The surface covered by this binder runs from a group of strands and loops to a set of helices that expose aromatic, aliphatic and basic side chains. It belongs to a bacterial IS21-like transposase C-terminal domain-containing protein, possibly shown here as a single domain. Every structure, and every gain, loss or tie below, is a computational estimate rather than a measurement.

Target sequence: MRVHIDYHVEVDGHFYSVPYQLVKHQLEVRLTGQTVECFHANQRVASHLRSLHKGRHTTQTEHMPKSHREHAEWTPQRLIRWAEQTGPNTAGVIAYILGRRIHPQHGFRACLGILRLSKQHGEARLEAACQRALALGACSYKSLESILRQGLERLPLAQQNLPLLPDEHINLRGPGYYH

Starting binder, a three-helix minibinder of 94 residues: SLREYVLEVMEALYDRVEEIPNKEPRDMGLYSAAQVRMELHELVSEMEQAEERGEYERAERIRRRTERKLRDHAEMMALFIYVFGDGFLKDENQ

This is the structural model for those sequences.
Amino acid sequence: MRVHIDYHVEVDGHFYSVPYQLVKHQLEVRLTGQTVECFHANQRVASHLRSLHKGRHTTQTEHMPKSHREHAEWTPQRLIRWAEQTGPNTAGVIAYILGRRIHPQHGFRACLGILRLSKQHGEARLEAACQRALALGACSYKSLESILRQGLERLPLAQQNLPLLPDEHINLRGPGYYH
Amino acid sequence: SLREYVLEVMEALYDRVEEIPNKEPRDMGLYSAAQVRMELHELVSEMEQAEERGEYERAERIRRRTERKLRDHAEMMALFIYVFGDGFLKDENQ
């Protein structure tokens, strides 16, 4: 009997956990009137009280990976933290998208799509596009994809983003632009 | 069968997630695969029990729900694997 990727084996329509290290390994299962016992390499690796509830799972916590016991579900905070690697504006767009939804999972696909844009266009281009999206209030996958496809992230933000102090912006000004 | 199809798709996704270099995304993907697989198995079992009782309309509704759930999960995990599959995160998250 082969252990499923969810570290359970099916016996008489009920699913019983086994140590997660045994995923995809073969086990021998022995039934008594009241127990289900699983063996690997002639050693007992799991013991459960027999259940008659078809289609249900019995899981012993010690069989789970530590990360699964700690509920390793993705969260908005993880996605935001991962986006910070690309930059603060990318993280800001991700936070905006996830924060507007009653059900954050509706934003998961959009946010992964945005992170995919980093693979397609590079982190620097995505970060610049996110800066523009935040400035324009247009924080969506569709808007970012459009900005990147048209190269709009390379344009200076309009005069409303002129720095209060002189810096490298002077290199981009024509003669009539200076104050 | 639907049962076999679910097994094949979920195992293929698991194999791809297992190859993700960074520990945190890998652990999260493996957890998601395990949880969704358990949920899909319960749905398949419910469908089969409905068929056994002659409740064919109910069984068909459960089949469609199961197929939709599997497809939605597979599409999201394919995107996840694309984003994280070659070491997206730098050293801090391993």
């Amino acid at each position: 009997m082969r252990v499923h990727i969810d570290y359970h084996v099916e016996v008489d329509g009920h699913f019983y956990s086994v140590p997660y290290q045994l995923v995809k390994h073969q086990l021998e299962v022995r039934l008594t009137g009241q127990t289900v016992e699983c063996f690997h390499a002639n050693q007992r690796v799991a013991s459960h009280l027999r259940s008659l509830h078809k289609g249900r799972h019995t899981t012993q916590t010690e069989h789970m990976p530590k990360s699964h016991r700690e509920h390793a579900e993705w969260t908005p905070q993880r996605l935001i933290r991962w986006a910070e690697q690309t930059g603060p504006n990318t993280a800001g767009v991700i936070a905006y998208i996830l924060g507007r939804r009653i059900h954050p999972q509706h934003g998961f696909r959009a946010c992964l799509g945005i992170l995919r844009l980093s693979k397609q266009h590079g982190e620097a281009r995505l970060e610049a596009a996110c800066q523009r999206a935040l400035a324009l209030g247009a924080c969506s996958y569709k808007s970012l994809e459009s900005i990147l496809r048209q190269g709009l992230e390379r344009l200076p933000l309009a005069q409303q983003n002129l720095p209060l102090l002189p810096d490298e912006h002077i290199n981009l000004r024509g003669p009539g632009y200076y104050h | 069968s639907l049962r076999e199809y679910v097994l094949e798709v979920m195992e293929a996704l698991y194999d791809r997630v297992e190859e993700i270099p960074n520990k945190e995304p890998r652990d999260m993907g493996l957890y998601s695969a395990a949880q969704v697989r358990m949920e899909l198995h319960e749905l398949v079992s419910e469908m089969e029990q409905a068929e056994e009782r002659g409740e064919y309309e109910r069984a068909e509704r459960i089949r469609r729900r199961t197929e939709r759930k599997l497809r939605d999960h597979a599409e999201m995990m394919a995107l996840f694997i694309y984003v994280f599959g070659d070491g997206f995160l730098k050293d801090e998250n391993q």

Mutations always refer to the binder. The first design carries Phe80Asp, in helix 3, where the phenylalanine rests against target Trp82 and Leu112. Compared with the starting binder, it is predicted to reduce affinity greatly. No reliable pose emerges, probably because a carboxylate is costly to bury among nonpolar side chains.

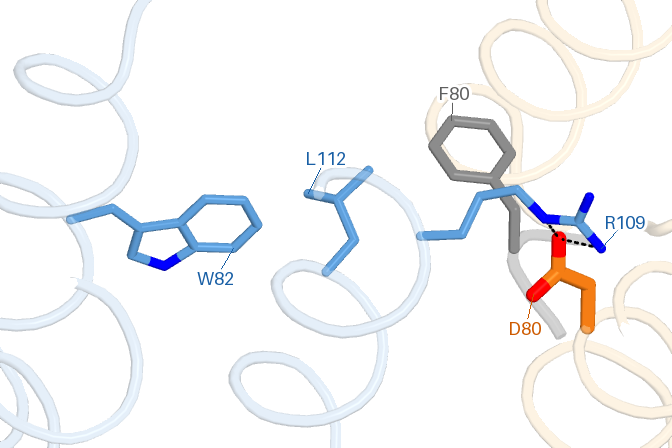
Phe80Asp near target Trp82, Arg109 and Leu112, with the old side chain gray, the new one orange and target residues blue. In every panel, a dashed line is a polar contact in that particular model; some don't hold up in repeat predictions, and the text doesn't count them.

The next design combines Glu24Gly, Ser45Met, Glu75Thr and Phe80Ala. Glu24, in helix 2, pairs with target Arg78 and Arg81 and hydrogen-bonds to Trp82; Ser45 bonds to the Gly55 backbone, Glu75 pairs with Arg109, and Phe80 meets Trp82 and Leu112. Adding these mutations is expected to make binding weaker. Met45 reaches target Gly13, Phe15 and Gly55, but Gly24 makes no lasting contact, Thr75 merely lies against Arg109, and Ala80 touches Trp74 instead. The lost salt bridges and aromatic ring plausibly outweigh the new packing.

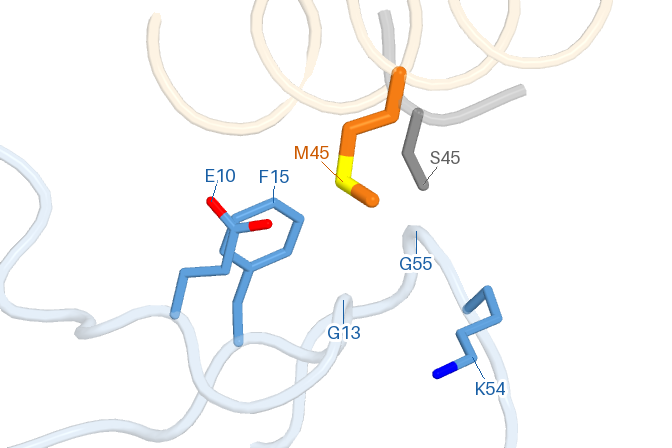
Ser45Met near target Gly13, Phe15 and Gly55.

Leu7Gly, Glu11Arg, Glu24Arg and Asp86Glu come together. Leu7 grazes target His4, while Glu11 pairs with Arg2, Glu24 with Arg78 and Arg81, and Asp86 with Lys119. Built from the starting binder, this variant is predicted to bind much more weakly. Those salt bridges all disappear, and Arg24 puts a positive charge beside target Arg78. Repulsion is a likely contributor, though no mutation can be blamed individually.

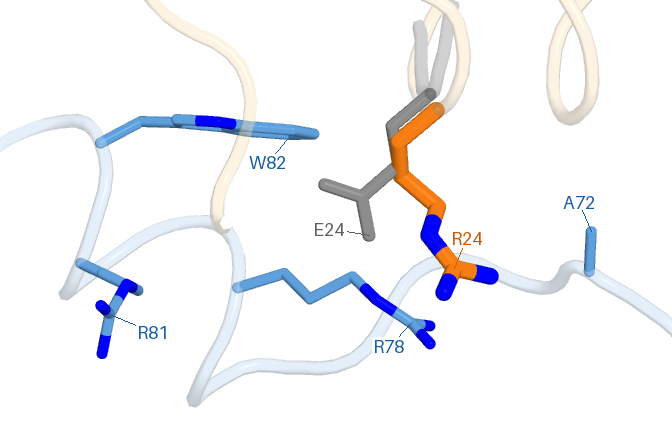
Glu24Arg near target Arg78, Arg81 and Trp82.

Glu42Arg replaces a helix 2 glutamate that pairs with target Arg56 and hydrogen-bonds to His57. Against the starting binder, predicted affinity is about equivalent. Arg42 only brushes Gly55, while binder Met38 gains contact with target Tyr7. The original salt bridge apparently contributes little on balance.

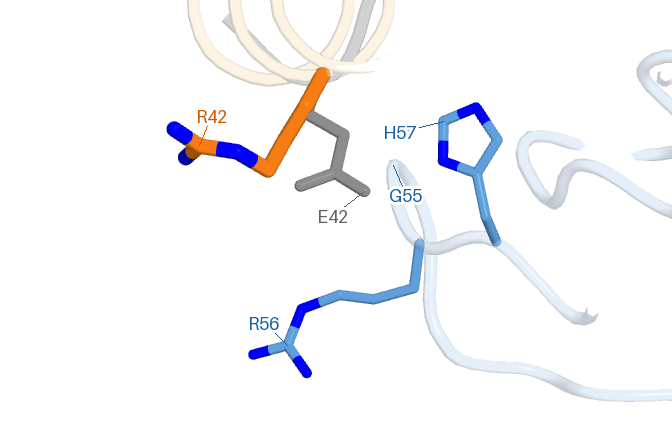
Glu42Arg near target Gly55, Arg56 and His57.

Tyr14His alters a helix 1 ring lying against target Ile5, Val23 and Lys24. After this mutation, computed affinity is much the same. His14 retains only Ile5, suggesting that the tyrosine's longer reach is dispensable.

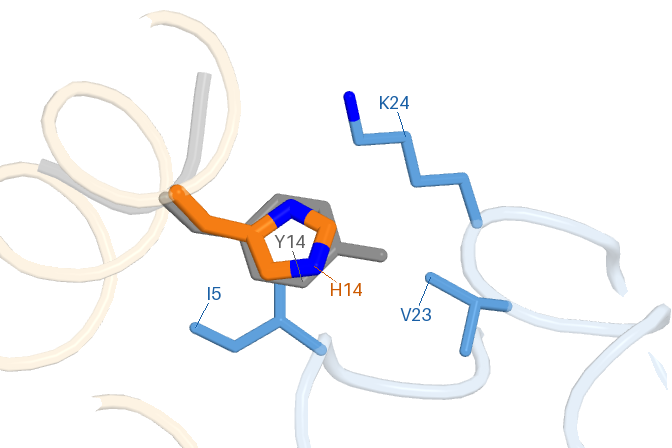
Tyr14His near target Ile5, Val23 and Lys24.

Arg3Gln changes a helix 1 residue that forms a salt bridge with target Glu10. Compared with the starting binder, it is predicted to roughly preserve affinity. Gln3 hardly reaches Glu10. Water may already compete effectively with a charge pair so near the binder's end.

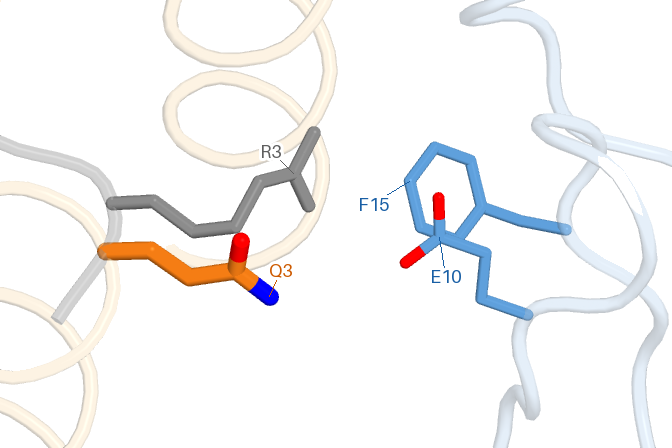
Arg3Gln near target Glu10 and Phe15.

Tyr31His affects a helix 2 residue that contacts target His68, Ala72 and Glu73, with a backbone hydrogen bond to His68. Adding it should leave modelled binding little different. His31 loses Glu73 but keeps the rest and adds a hydrogen bond to His68, so the smaller ring seems an adequate substitute. The starting binder remains the best design so far.

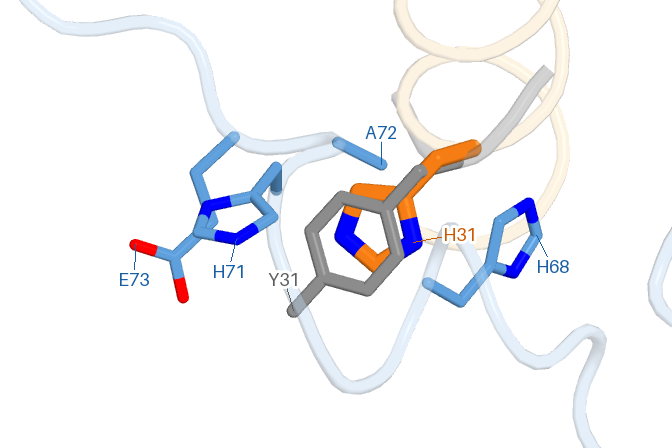
Tyr31His near target His68, Ala72 and Glu73.

Another design joins Asp27Glu, Ser32Ile, Glu42Arg and Phe80Tyr. Asp27 touches target Ser67, Ser32 has no regular partner, Glu42 engages Arg56 and His57, and Phe80 meets Trp82 and Leu112. This variant is predicted to be a stronger binder than its parent, and all four mutations are carried forward. Glu27 hydrogen-bonds to Ser67, Tyr80 lies against Phe108 and Leu112, and binder Phe84 and Phe88 gain contacts with Leu112 and Trp82, respectively. Ile32 and Arg42 make little contact. Better packing on the target helices may explain the gain, but no mutation can take sole credit.

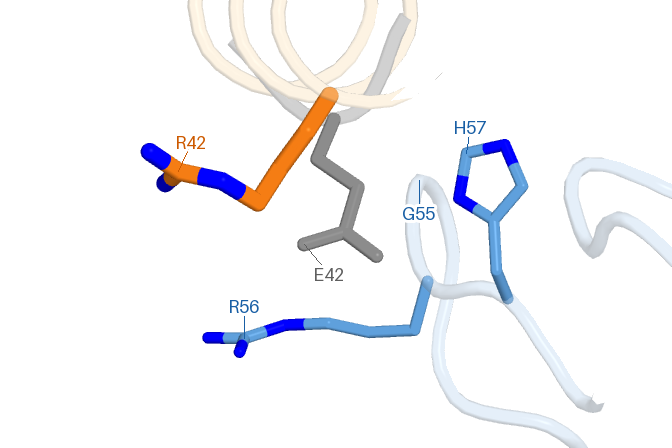
Glu42Arg near target Gly55, Arg56 and His57.

Glu24Ser replaces the glutamate that now pairs with target Arg81 and hydrogen-bonds to Trp82. Against the best design so far, predicted binding is far weaker. The model finds no dependable pose. Serine lacks both the charge and the reach of glutamate, and this lone mutation suggests that Glu24 is an anchor.

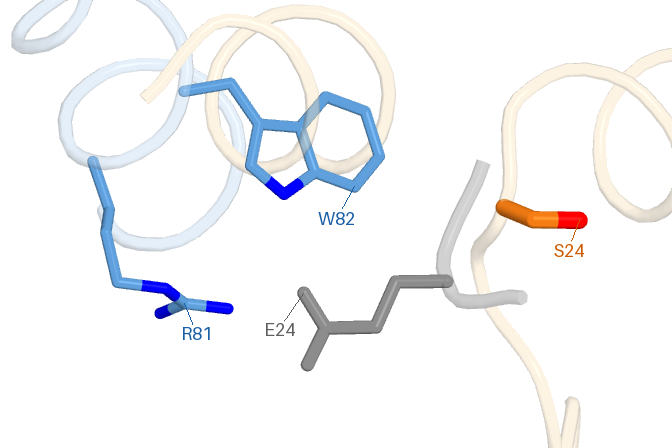
Glu24Ser near target Arg81 and Trp82, with the variant overlaid on the earlier design's pose.

Leu89Asn lies in the binder's terminal loop, where leucine leans on target Trp82. After this mutation, computed affinity is lower. Asn89 only skims Gln85, binder Phe88 and Lys90 lose their backbone hydrogen bonds to Gln85, and Lys90 parts from Glu123. The leucine's nonpolar contact probably holds this loop in place.

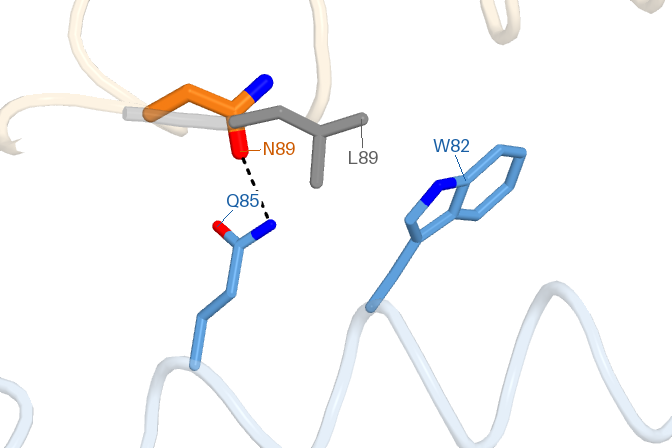
Leu89Asn near target Trp82 and Gln85.

Tyr31Gln, Ala34Ile, Arg42Tyr and Leu79Trp are introduced together. Tyr31 engages target His68 and Ala72, Ala34 touches Asp6, Arg42 grazes Gly55 and Arg56, and Leu79 contacts Leu112, Gly113 and Arg116. Compared with the best design so far, the set is predicted to reduce affinity sharply. Ile34 gains neighbors and Tyr42 hydrogen-bonds to Arg56, but Gln31 loses the hydrogen bonds of Tyr31, and Trp79 keeps only Arg116. Binder Met10, Glu27 and His41 also lose contacts, so added bulk may be prying the surfaces apart.

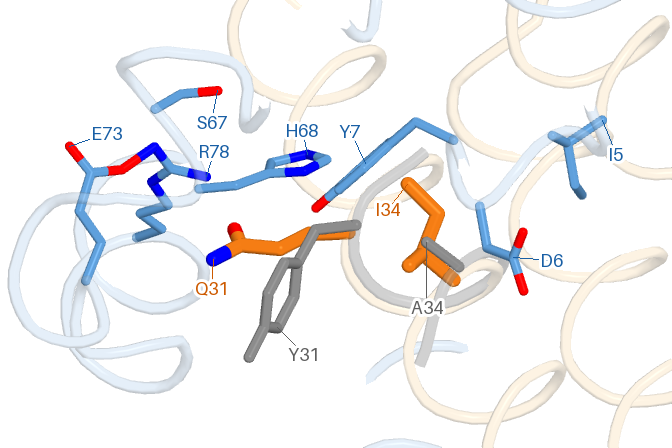
Tyr31Gln and Ala34Ile near target Ile5, Asp6, Tyr7 and His68.

Arg37Gln shortens a helix 2 side chain that hydrogen-bonds to target His4 and lies along Ile5 and Asp6. Adding it to the best design so far is expected to make binding tighter, and it is kept. Gln37 gives up His4 and hydrogen-bonds to Asp6, while binder Leu7 gains His4, and Glu11 gains Ile5 and Lys24. The smaller residue may let helix 1 settle closer.

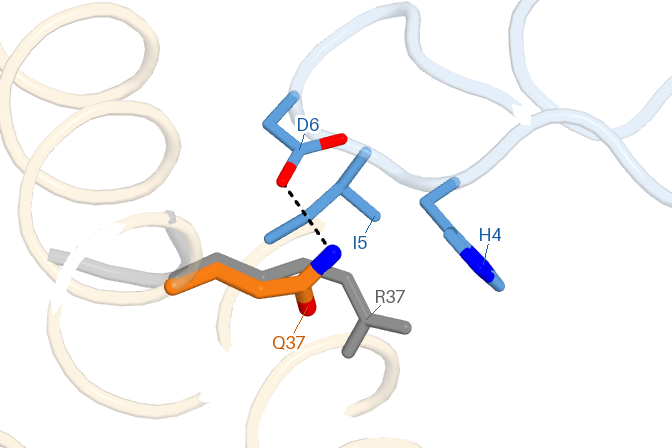
Arg37Gln near target His4, Ile5 and Asp6.

His41Phe exchanges a helix 2 ring that contacts target His4 and Phe15. Built from the best design so far, the variant is predicted to bind neither clearly more strongly nor more weakly, and is not kept. Phe41 has the same partners, so a more hydrophobic ring seems to offer nothing extra.

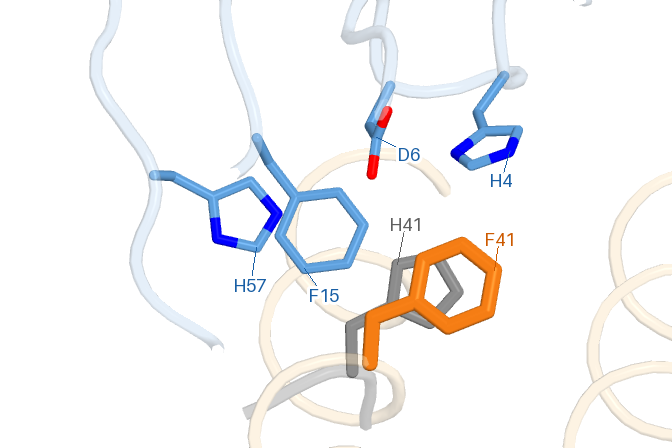
His41Phe near target His4 and Phe15.

His41Ser replaces that same histidine, still against target His4 and Phe15. Versus the best design so far, predicted binding is stronger, and the mutation is kept. Ser41 touches only Phe15, but binder Met38 gains a backbone hydrogen bond to Asp6, Ser45 bonds to the Gly55 backbone (as it also does with Phe41), and Met28 reaches Thr75. Either ring may hold helix 2 slightly away from the target, whereas serine lets it approach.

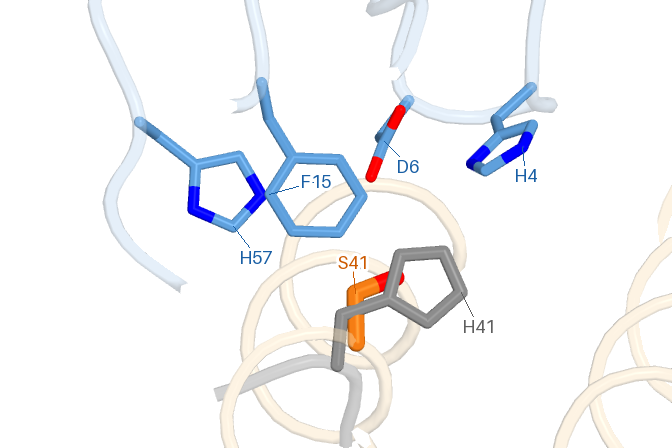
His41Ser near target His4, Asp6 and Phe15.

Glu27Gln, Leu30Glu, Met76Trp and Tyr80Phe form the next design. Glu27 touches target Ser67, Leu30 brushes His68, and Met76 and Tyr80 both contact Phe108 and Leu112. After these mutations, computed affinity is lower than for the best design so far. Gln27 adds Trp74 and Glu30 remains peripheral, but Trp76, Phe80 and binder Met28 no longer reach Phe108. Uncovering that ring is a plausible cause, although the mutations are not separated.

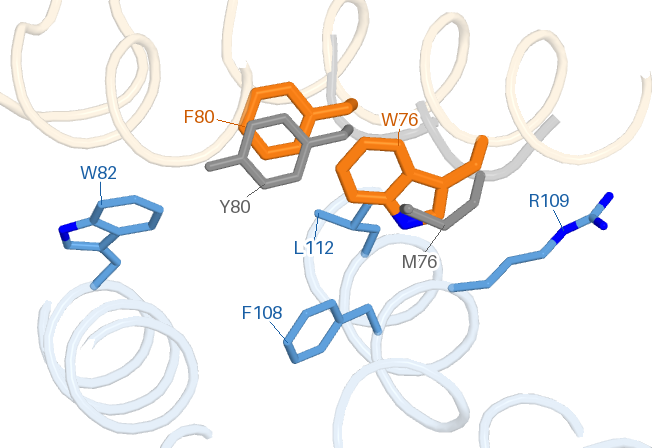
Met76Trp and Tyr80Phe near target Phe108, Arg109 and Leu112.

The best design overall carries Asp27Glu, Ser32Ile, Arg37Gln, His41Ser, Glu42Arg and Phe80Tyr. Its interface is modelled with confidence, and it is predicted to bind far better than the starting binder.

Final sequence: SLREYVLEVMEALYDRVEEIPNKEPREMGLYIAAQVQMELSRLVSEMEQAEERGEYERAERIRRRTERKLRDHAEMMALYIYVFGDGFLKDENQ

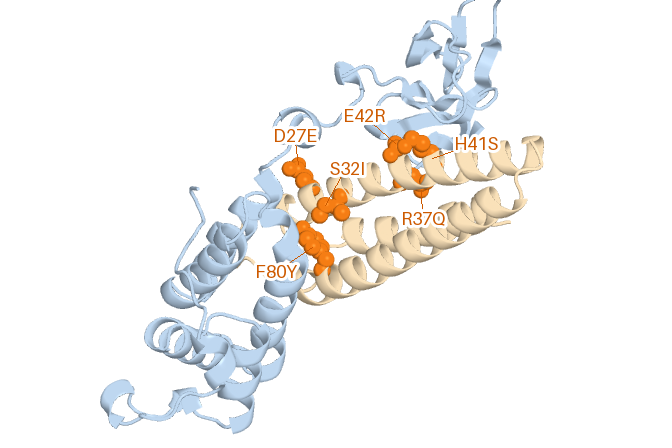
The final complex, with the target pale blue, the binder pale orange and side chains that differ from the start shown as orange spheres.

The predictions favor a binder that covers target Trp82, Phe108 and Leu112 with nonpolar or aromatic side chains. Binder Tyr80 and Leu89 serve this purpose, supported by Met28, Ile32, Met76, Leu79 and Phe84, whose roles are not individually tested. They also favor glutamate at binder position 24, facing target Arg78, Arg81 and Trp82. Near target His4, Ile5, Asp6 and Phe15, smaller polar residues do better: glutamine at binder position 37 and serine at 41. Binder positions 3, 14 and 42 tolerate the single substitutions tried, and position 31 accepts histidine for tyrosine.

The changes to avoid are aspartate at binder position 80, asparagine at 89 and loss of the carboxylate at 24. Bulkier residues at 34, 76 and 79 also call for caution, although they appear only alongside other mutations.